A binder for this site has to cover a largely helical surface on which charged and polar side chains lie among a few hydrophobic ones, and burying polar groups is costly unless they find new partners. The target is a DUF4286 family protein from a Bacteroidota bacterium, and the binder is an antibody Fv. All structures and binding effects described here are computed and would need experiments to confirm them.

Target sequence: MRIYAVRVELEAEIAEAWQRWMVHTHIPEVLQTGYFRGHRFGEVVEPPPPAGYRTFLVLYEAASAESLQAYLEKEAPRLRAAYPPEFQGRFRAERWVWEMR

Starting Fv: VH: EVQLVESGGGLVQPGGSLRLSCAASGFTFSSSVLTWVRQAPGKGLEWIGYIYGYDGIAYYASWAKSRSTISRDTSKNTVYLQMGSLRAEDMAVYYCARLNINREFGMDAWGQGTTVTVSS VL: AIRMTQSPSSFSASTGDRVTITCQASESIGKGLSWYQQKPGKAPKLLIYYADDLQSGVPSRFSGSGSGTDFTLTISSLQPEDFATYYCAQFYVRPRRNYVFGGGTKVEIK

Here is the predicted structure of the unmutated complex.
Amino acid sequence: MRIYAVRVELEAEIAEAWQRWMVHTHIPEVLQTGYFRGHRFGEVVEPPPPAGYRTFLVLYEAASAESLQAYLEKEAPRLRAAYPPEFQGRFRAERWVWEMR
Amino acid sequence: EVQLVESGGGLVQPGGSLRLSCAASGFTFSSSVLTWVRQAPGKGLEWIGYIYGYDGIAYYASWAKSRSTISRDTSKNTVYLQMGSLRAEDMAVYYCARLNINREFGMDAWGQGTTVTVSS
Amino acid sequence: AIRMTQSPSSFSASTGDRVTITCQASESIGKGLSWYQQKPGKAPKLLIYYADDLQSGVPSRFSGSGSGTDFTLTISSLQPEDFATYYCAQFYVRPRRNYVFGGGTKVEIK
């Protein structure tokens, strides 16, 4: 099983609004693509973020390696482009794909 | 064990209002999404709206938005539906259900429903 | 708004029959379709999500298929407890959140 992991480091001032947007809009839209079977979402406590920032992690459970590849090719560009303008330039994202043993 | 128990149904007059409750147990309310669905006698299922337990933000079907309010009380693990300006077409069984966003927003747990009868 | 057209509205079948119910979306919804079963006087029960994924505790004689606009629920060998009404449903977030049920298909004993 493949996990698509996204780590987001945000300016603290936007973190609550971004978290609400993630829970209410973005995560639902990612799952709606049908390429994933589940998710986990939370705030990173350790290691602590740099001062003035908050860090979040979302894990998406890919249906298959093929599904994840199709998601990255067909849907991810559109969903990244749909980020609200008020967040642009105020966060960094880092992404991993890992294989569950 | 996951349980959803609706209450507050009964007889109402046209132009009146309803206030239904849905008591939830067996799962974490603050991370859950709960929904109201109704079914008129002999008719299909009709979505009314849903609410996030986390922050109480609710979303509504377009037909329901002008006269419905969905709210929650996290201390009681309870969701409410208030609907005003009732008409005969609002006579239905009202169900509470849990939306599972990891199951394509499937309603994977349902209450038994509470019946609202509208008469003159 | 996306419309869901479910067919047939009803039909009669016998125990052991292979049963097929269809649902058509007015525009592509990918695999974003679920199926529900409802018996008289009871709440609905989720059968299938993501068009073809079986919900926990649902018998393997139920299966789903389709993608895009055309979807099918199949019961490979109808059992006495399967005489019920079946609904397809779709949820979407944009342009505004909506949860849309099909009109239902009543499966009756022949």
């Amino acid at each position: 099983m493949r996990i698509y992991a996204v780590r987001v480091e945000l300016e603290a001032e936007i973190a609550e609004a971004w978290q609400r947007w993630m829970v209410h809009t973005h995560i639902p839209e990612v799952l709606q693509t049908g390429y994933f079977r589940g998710h986990r979402f939370g705030e990173v406590v350790e290691p602590p973020p740099p001062a003035g920032y908050r860090t979040f992690l979302v894990l998406y459970e890919a249906a298959s390696a093929e599904s994840l590849q199709a998601y990255l090719e067909k849907e991810a560009p559109r969903l990244r482009a749909a980020y609200p303008p008020e967040f642009q330039g105020r966060f960094r994202a880092e992404r991993w794909v890992w294989e569950m043993r | 064990e996951v349980q959803l128990v609706e209450s507050g149904g009964g007889l109402v007059q046209p132009g009146g209002s309803l206030r239904l409750s849905c008591a939830a147990s067996g799962f974490t309310f603050s991370s859950s999404v709960l929904t109201w669905v109704r079914q008129a006698p002999g008719k299909g299922l009709e979505w009314i709206g849903y609410i996030y337990g986390y922050d109480g933000i609710a979303y509504y079907a377009s037909w329901a938005k002008s006269r419905s309010t969905i709210s929650r009380d996290t201390s009681k693990n309870t969701v409410y539906l208030q609907m005003g300006s009732l008409r005969a077409e609002d006579m239905a069984v009202y169900y509470c259900a849990r939306l599972n966003i990891n199951r394509e927003f499937g309603m994977d747990a349902w209450g038994q429903g509470t019946t609202v009868t509208v008469s003159s | 708004a996306i419309r869901m057209t479910q067919s047939p509205s009803s039909f009669s079948a016998s125990t052991g029959d292979r049963v097929t119910i269809t649902c058509q979306a007015s525009e592509s919804i990918g695999k974003g379709l679920s199926w529900y079963q409802q018996k008289p006087g009871k709440a609905p029960k989720l059968l299938i999500y993501y068009a073809d994924d079986l919900q926990s505790g649902v018998p393997s004689r139920f299966s789903g298929s389709g993608s895009g606009t055309d979807f099918t629920l199949t019961i490979s060998s109808l059992q006495p407890e399967d005489f019920a009404t079946y609904y397809c449903a779709q949820f979407y977030v944009r342009p505004r959140r909506n949860y849309v049920f099909g009109g239902g298909t009543k499966v009756e004993i022949k």

Numbering is sequential along each chain, and binder residues are marked heavy or light. Initially, CDR-H2 meets target Gln19, Arg20, Val23 and His24, while CDR-H3 reaches from target Pro28 to the strand at Arg37–His39. CDR-L2 lies by target Arg37, and CDR-L3 extends from target His24 to Gln32. Each variant is made from, and compared with, the incumbent, the best design so far.

Heavy F105L is predicted to be severely damaging. The original phenylalanine rests against target Pro28, whereas the variant cannot be placed reliably on the target. Aromatic faces pair well with proline rings, and the smaller, branched leucine probably cannot reproduce that fit.

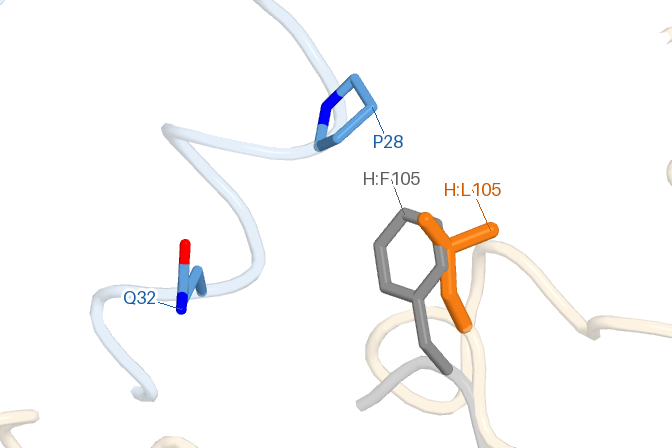
Heavy F105L beside target Pro28 and Gln32, with the old side chain in gray, the new one in orange and target residues in blue. These views use one predicted model apiece and draw its polar contacts as dashes; the text goes by what most predictions agree on, which may be fewer bonds.

Light R97P is computed to be unfavorable. Light Arg97 hydrogen-bonds to target Thr25 and the backbone of target His24. No dependable binding mode emerges with proline, which has no hydrogen-bond donor and may also constrain the loop.

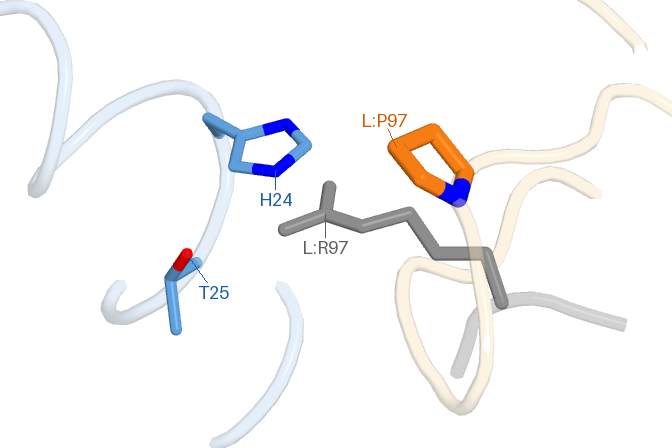
Light R97P with target His24 and Thr25.

With light Y50N and F91V together, binding is far less likely, by the model. Light Tyr50 lies against target Gly34 and Arg37, and light Phe91 meets target Gln32 through both close contact and a backbone hydrogen bond. The variant's placement is uncertain. Lost aromatic surface is a plausible cause, but neither replacement is isolated.

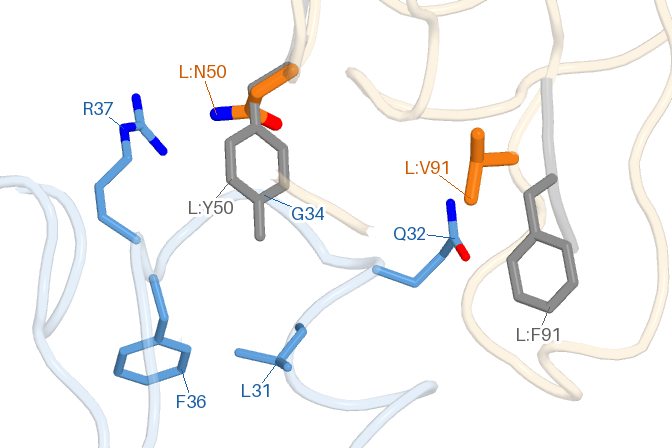
Light Y50N and F91V, overlaid on the earlier pose, near target Gln32, Gly34 and Arg37.

Heavy N102G makes the Fv less likely to bind, by the model. The asparagine sits against target Gly38 and hydrogen-bonds to target His39, including its backbone. Glycine removes the amide and adds flexibility, either of which could explain why the complex is no longer well defined.

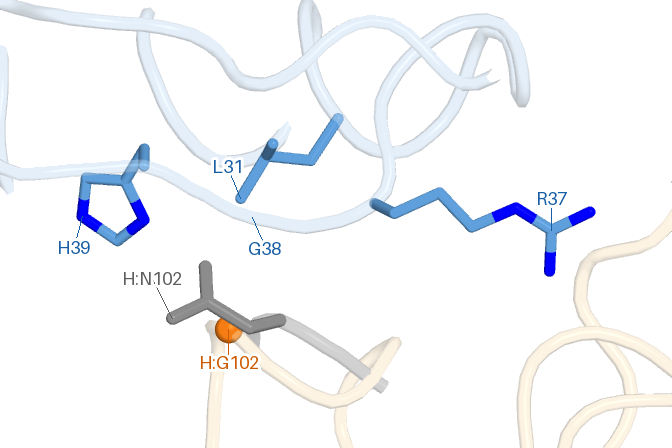
Heavy N102G beside target Arg37, Gly38 and His39.

Combining light F91I and R97Y is predicted to be highly damaging, and leaves no reliable arrangement to inspect. The pair removes both the ring beside target Gln32 and the arginine that bonds to target His24 and Thr25, so their separate costs are unknown.

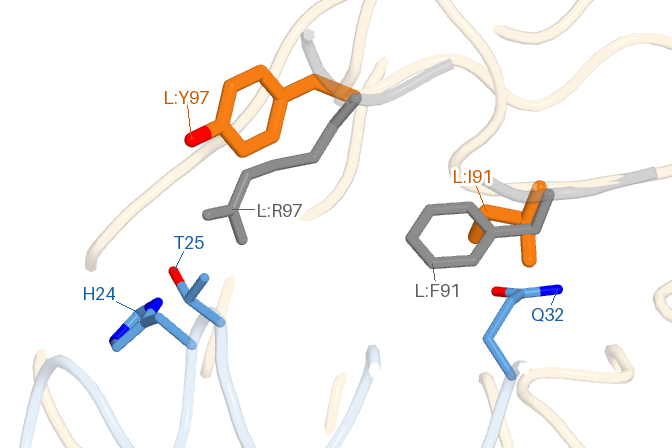
Light F91I and R97Y, overlaid on the earlier pose, with target His24, Thr25 and Gln32.

Heavy Y52I with light Y92W is computed to be strongly unfavorable. Heavy Tyr52 covers target Val23 and His24 and hydrogen-bonds to the Val23 backbone, while light Tyr92 only grazes target Gln32. The variant's position is unresolved. Isoleucine lacks the tyrosine's hydroxyl, although the bulkier tryptophan could also be responsible.

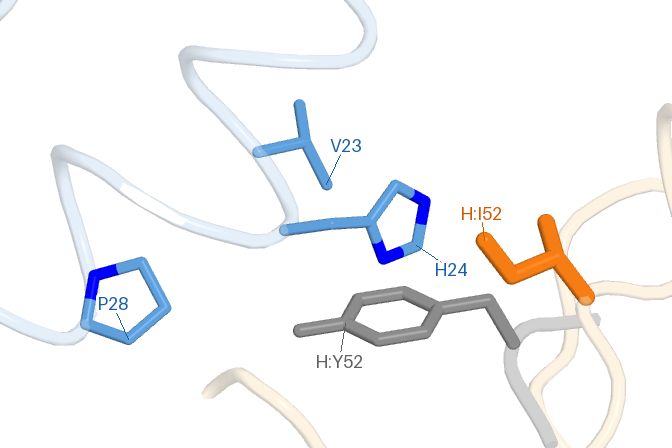
Heavy Y52I near target Val23, His24 and Pro28.

Light Q90I alone is far less likely to bind, by the model. The glutamine has only marginal contact with target Gln32, so the contacts do not explain why the variant lacks a credible fit. This residue may support the shape of CDR-L3.

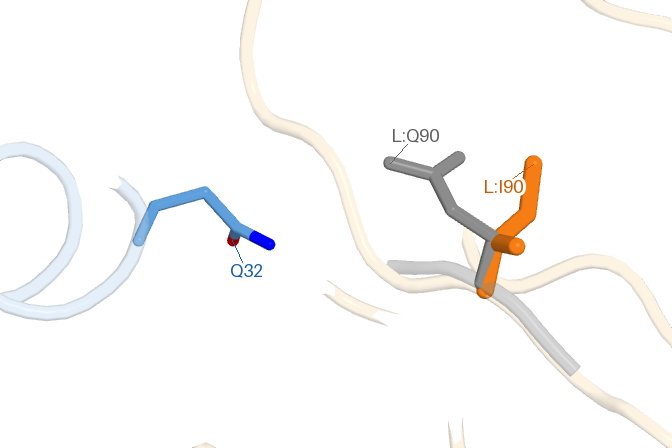
Light Q90I, overlaid on the earlier pose, near target Gln32.

For light R94Q with R97N, the computed effect is unfavorable. Light Arg94 forms a salt bridge with target Glu29, and light Arg97 reaches target His24 and Thr25. The variant docks ambiguously, perhaps because the shorter, neutral amides offer neither the charge nor the reach of arginine.

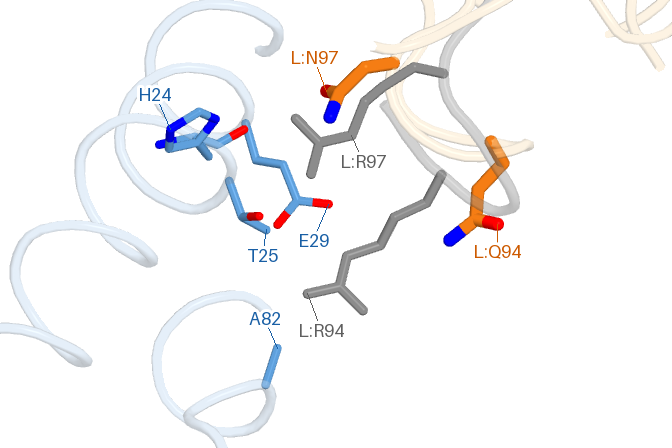
Light R94Q and R97N, overlaid on the earlier pose, with target His24, Thr25 and Glu29.

Heavy S31E with I101L is predicted to be advantageous, and this variant becomes the incumbent. Heavy position 31 makes no persistent target contact before or after. Heavy Ile101 touches target Leu31 and His39, whereas the leucine here touches only Leu31. Different branching may suit this hydrophobic spot, but the contacts neither explain the gain nor assign it to one replacement.

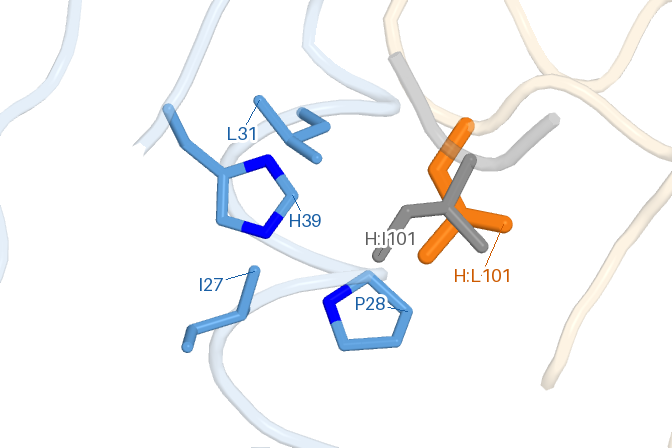
Heavy I101L near target Pro28, Leu31 and His39.

Heavy N102F with light D53E is computed to be very unfavorable. In the incumbent, heavy Asn102 hydrogen-bonds to target His39, and light Asp53 forms a salt bridge with target Arg37. The variant has no trustworthy placement. Phenylalanine cannot replace the amide's bonding, and glutamate keeps the charge but may misplace it.

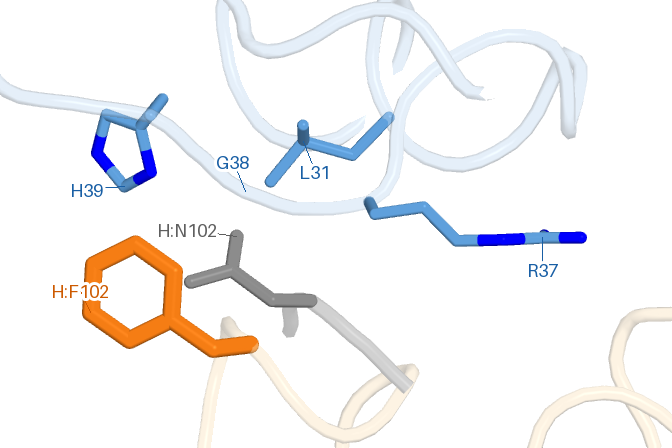
Heavy N102F beside target Arg37, Gly38 and His39.

Heavy Y52D with D55L is predicted to be damaging. The new aspartate hydrogen-bonds to target His24 but gives up the tyrosine's contacts with target Val23. The leucine still touches target Arg20, without the former salt bridge or the bond to His24. The Fv shifts, gaining contacts from heavy Tyr50 to His24 and light Tyr50 to target Leu31. These apparently fail to offset the losses, which include heavy Tyr54's bond to target Gln19 and the contacts of heavy Ile57 and Tyr59 with His24.

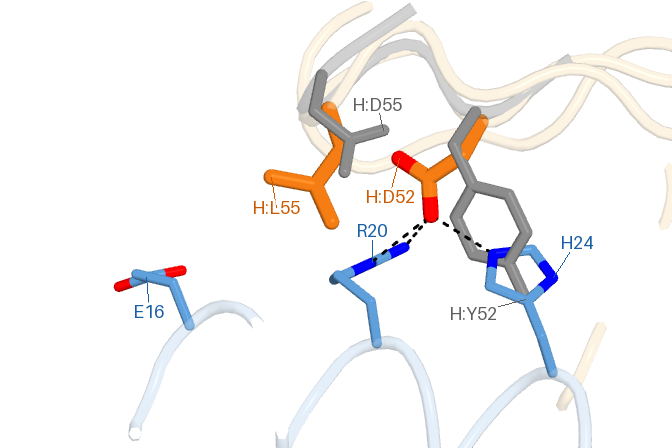
Heavy Y52D and D55L, with the old binder overlaid on the new pose, near target Glu16, Arg20 and His24.

Light Y50V with R97L lowers the modelled likelihood of binding. In this incumbent, light Tyr50 covers target Thr33 and Gly34 and bonds to the Thr33 backbone; valine only brushes Gly34. Leucine loses the arginine's bonds to target His24 and Thr25. A new contact between light Val93 and target Pro28 seems insufficient compensation.

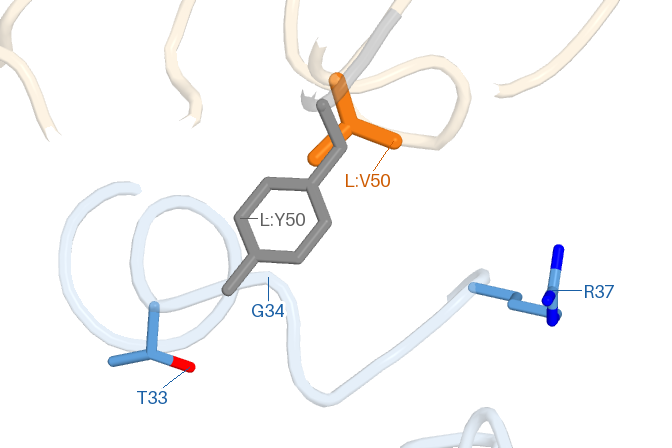
Light Y50V near target Thr33, Gly34 and Arg37.

Light G32R with Y50I is computed to be favorable, and both replacements enter the incumbent. The arginine lies against target Gln32, where glycine made no lasting contact. The isoleucine gives up the tyrosine's bond to target Thr33 and lightly touches target Gly34 and Phe36. Added coverage of Gln32 may outweigh that loss, though neither replacement is tested alone.

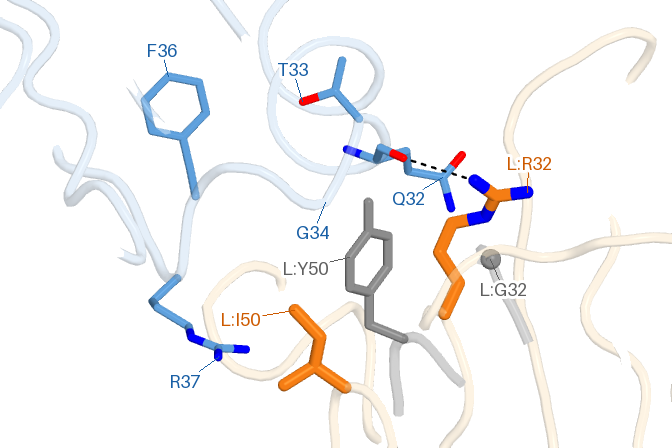
Light G32R and Y50I with target Gln32, Thr33, Gly34 and Phe36.

Heavy D55N with light R32S is much less likely to bind, by the model, and its orientation is uncertain. Asparagine resembles aspartate in shape but cannot form its salt bridge with target Arg20. Serine is probably too short to preserve the arginine's contact with target Gln32. Either loss could matter.

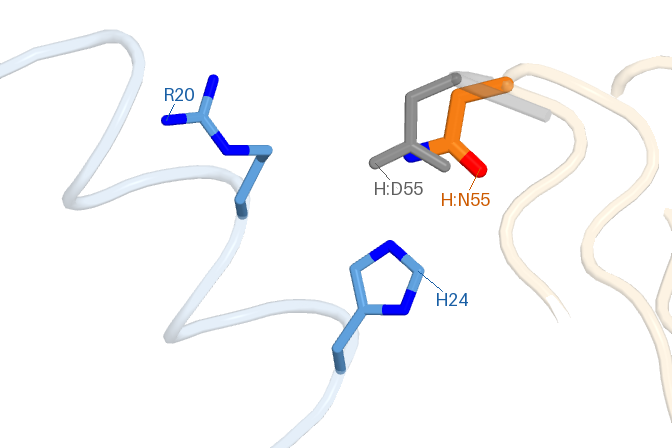
Heavy D55N beside target Arg20 and His24.

Heavy E104G is predicted to be advantageous and is carried forward. The glutamate hydrogen-bonds to target Gln32 in the starting design, but in the incumbent it only skims target Leu31 and Gln32. Glycine makes no sustained contact, while light Phe91 gains contact with Gln32. Removing a poorly paired charge may ease desolvation or give neighboring residues room.

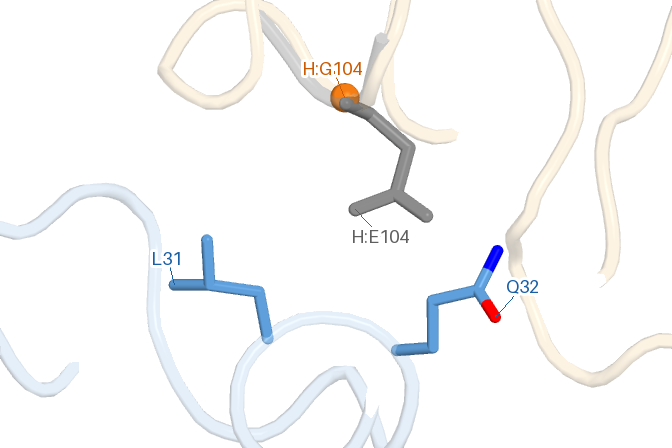
Heavy E104G near target Leu31 and Gln32.

Heavy I57W with light I50T is computed to be strongly unfavorable. Tryptophan keeps the isoleucine's contact with target His24 and also reaches target Arg20. Threonine touches target Gly34, whereas light Ile50 in this incumbent rests on target Arg37, and the salt bridge from light Asp53 to Arg37 disappears. Weaker engagement of Arg37 may outweigh the added aromatic contact.

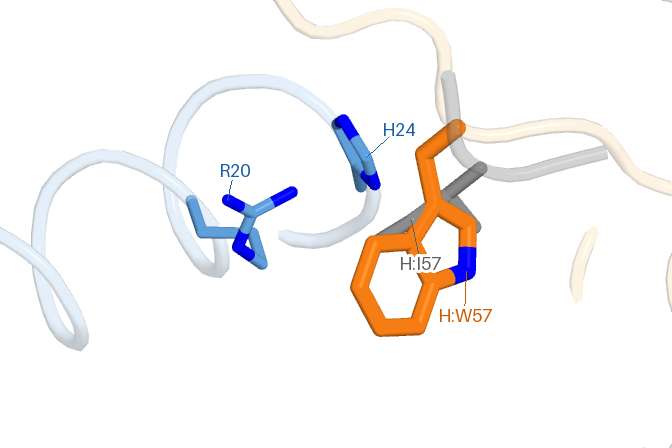
Heavy I57W beside target Arg20 and His24.

Heavy Y52Q with light R94K is predicted to be severely damaging. Glutamine still touches target Val23 and His24 but loses the bond to the Val23 backbone. Lysine retains both contact and a salt bridge with target Glu29. This points toward the tyrosine's removal as the cause, without excluding a cost from lysine.

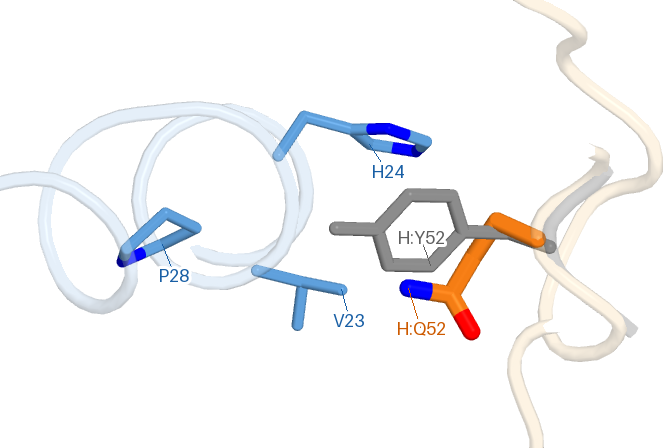
Heavy Y52Q near target Val23, His24 and Pro28.

The best design overall carries heavy S31E, I101L and E104G with light G32R and Y50I. By the model, it is far more likely to bind than the starting Fv, and its interface is predicted with confidence.

Final Fv: VH: EVQLVESGGGLVQPGGSLRLSCAASGFTFSESVLTWVRQAPGKGLEWIGYIYGYDGIAYYASWAKSRSTISRDTSKNTVYLQMGSLRAEDMAVYYCARLNLNRGFGMDAWGQGTTVTVSS VL: AIRMTQSPSSFSASTGDRVTITCQASESIGKRLSWYQQKPGKAPKLLIYIADDLQSGVPSRFSGSGSGTDFTLTISSLQPEDFATYYCAQFYVRPRRNYVFGGGTKVEIK

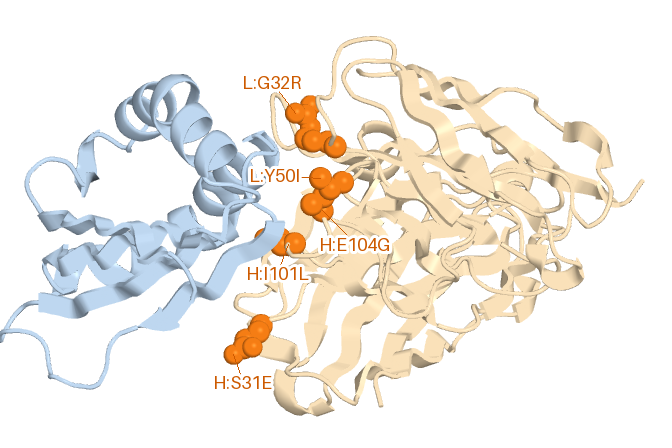
The final complex, with the target in pale blue, the binder in pale orange and side chains that differ from the start as orange spheres.

The predictions favor a binder that pairs this target's charges and satisfies its exposed backbone. Single replacements give the clearest evidence, supporting an aromatic ring at heavy 105 against target Pro28, an amide at heavy 102 for target His39, a long hydrogen-bond donor at light 97 for target His24 and Thr25, and glutamine at light 90. At heavy 104, glycine is preferred to a weakly engaged glutamate.

Paired replacements suggest, less firmly, keeping heavy Tyr52 at target Val23, heavy Asp55 opposite target Arg20, a positive charge at light 94 opposite target Glu29, and light Asp53 opposite target Arg37. They also favor light Phe91 and Arg32 around target Gln32, heavy Leu101 against target Leu31, and light Ile50 beside target Arg37. Heavy Tyr54 and Tyr59 add hydrogen bonds to target Gln19 and His24 but are never varied, nor is light Lys31, whose charge lies close to the like charge of target Arg37. The changes to avoid, by the model, are shrinking the aromatics at heavy 52, heavy 105 and light 91, neutralizing paired charges, and gaining surface contact at the expense of established polar bonds.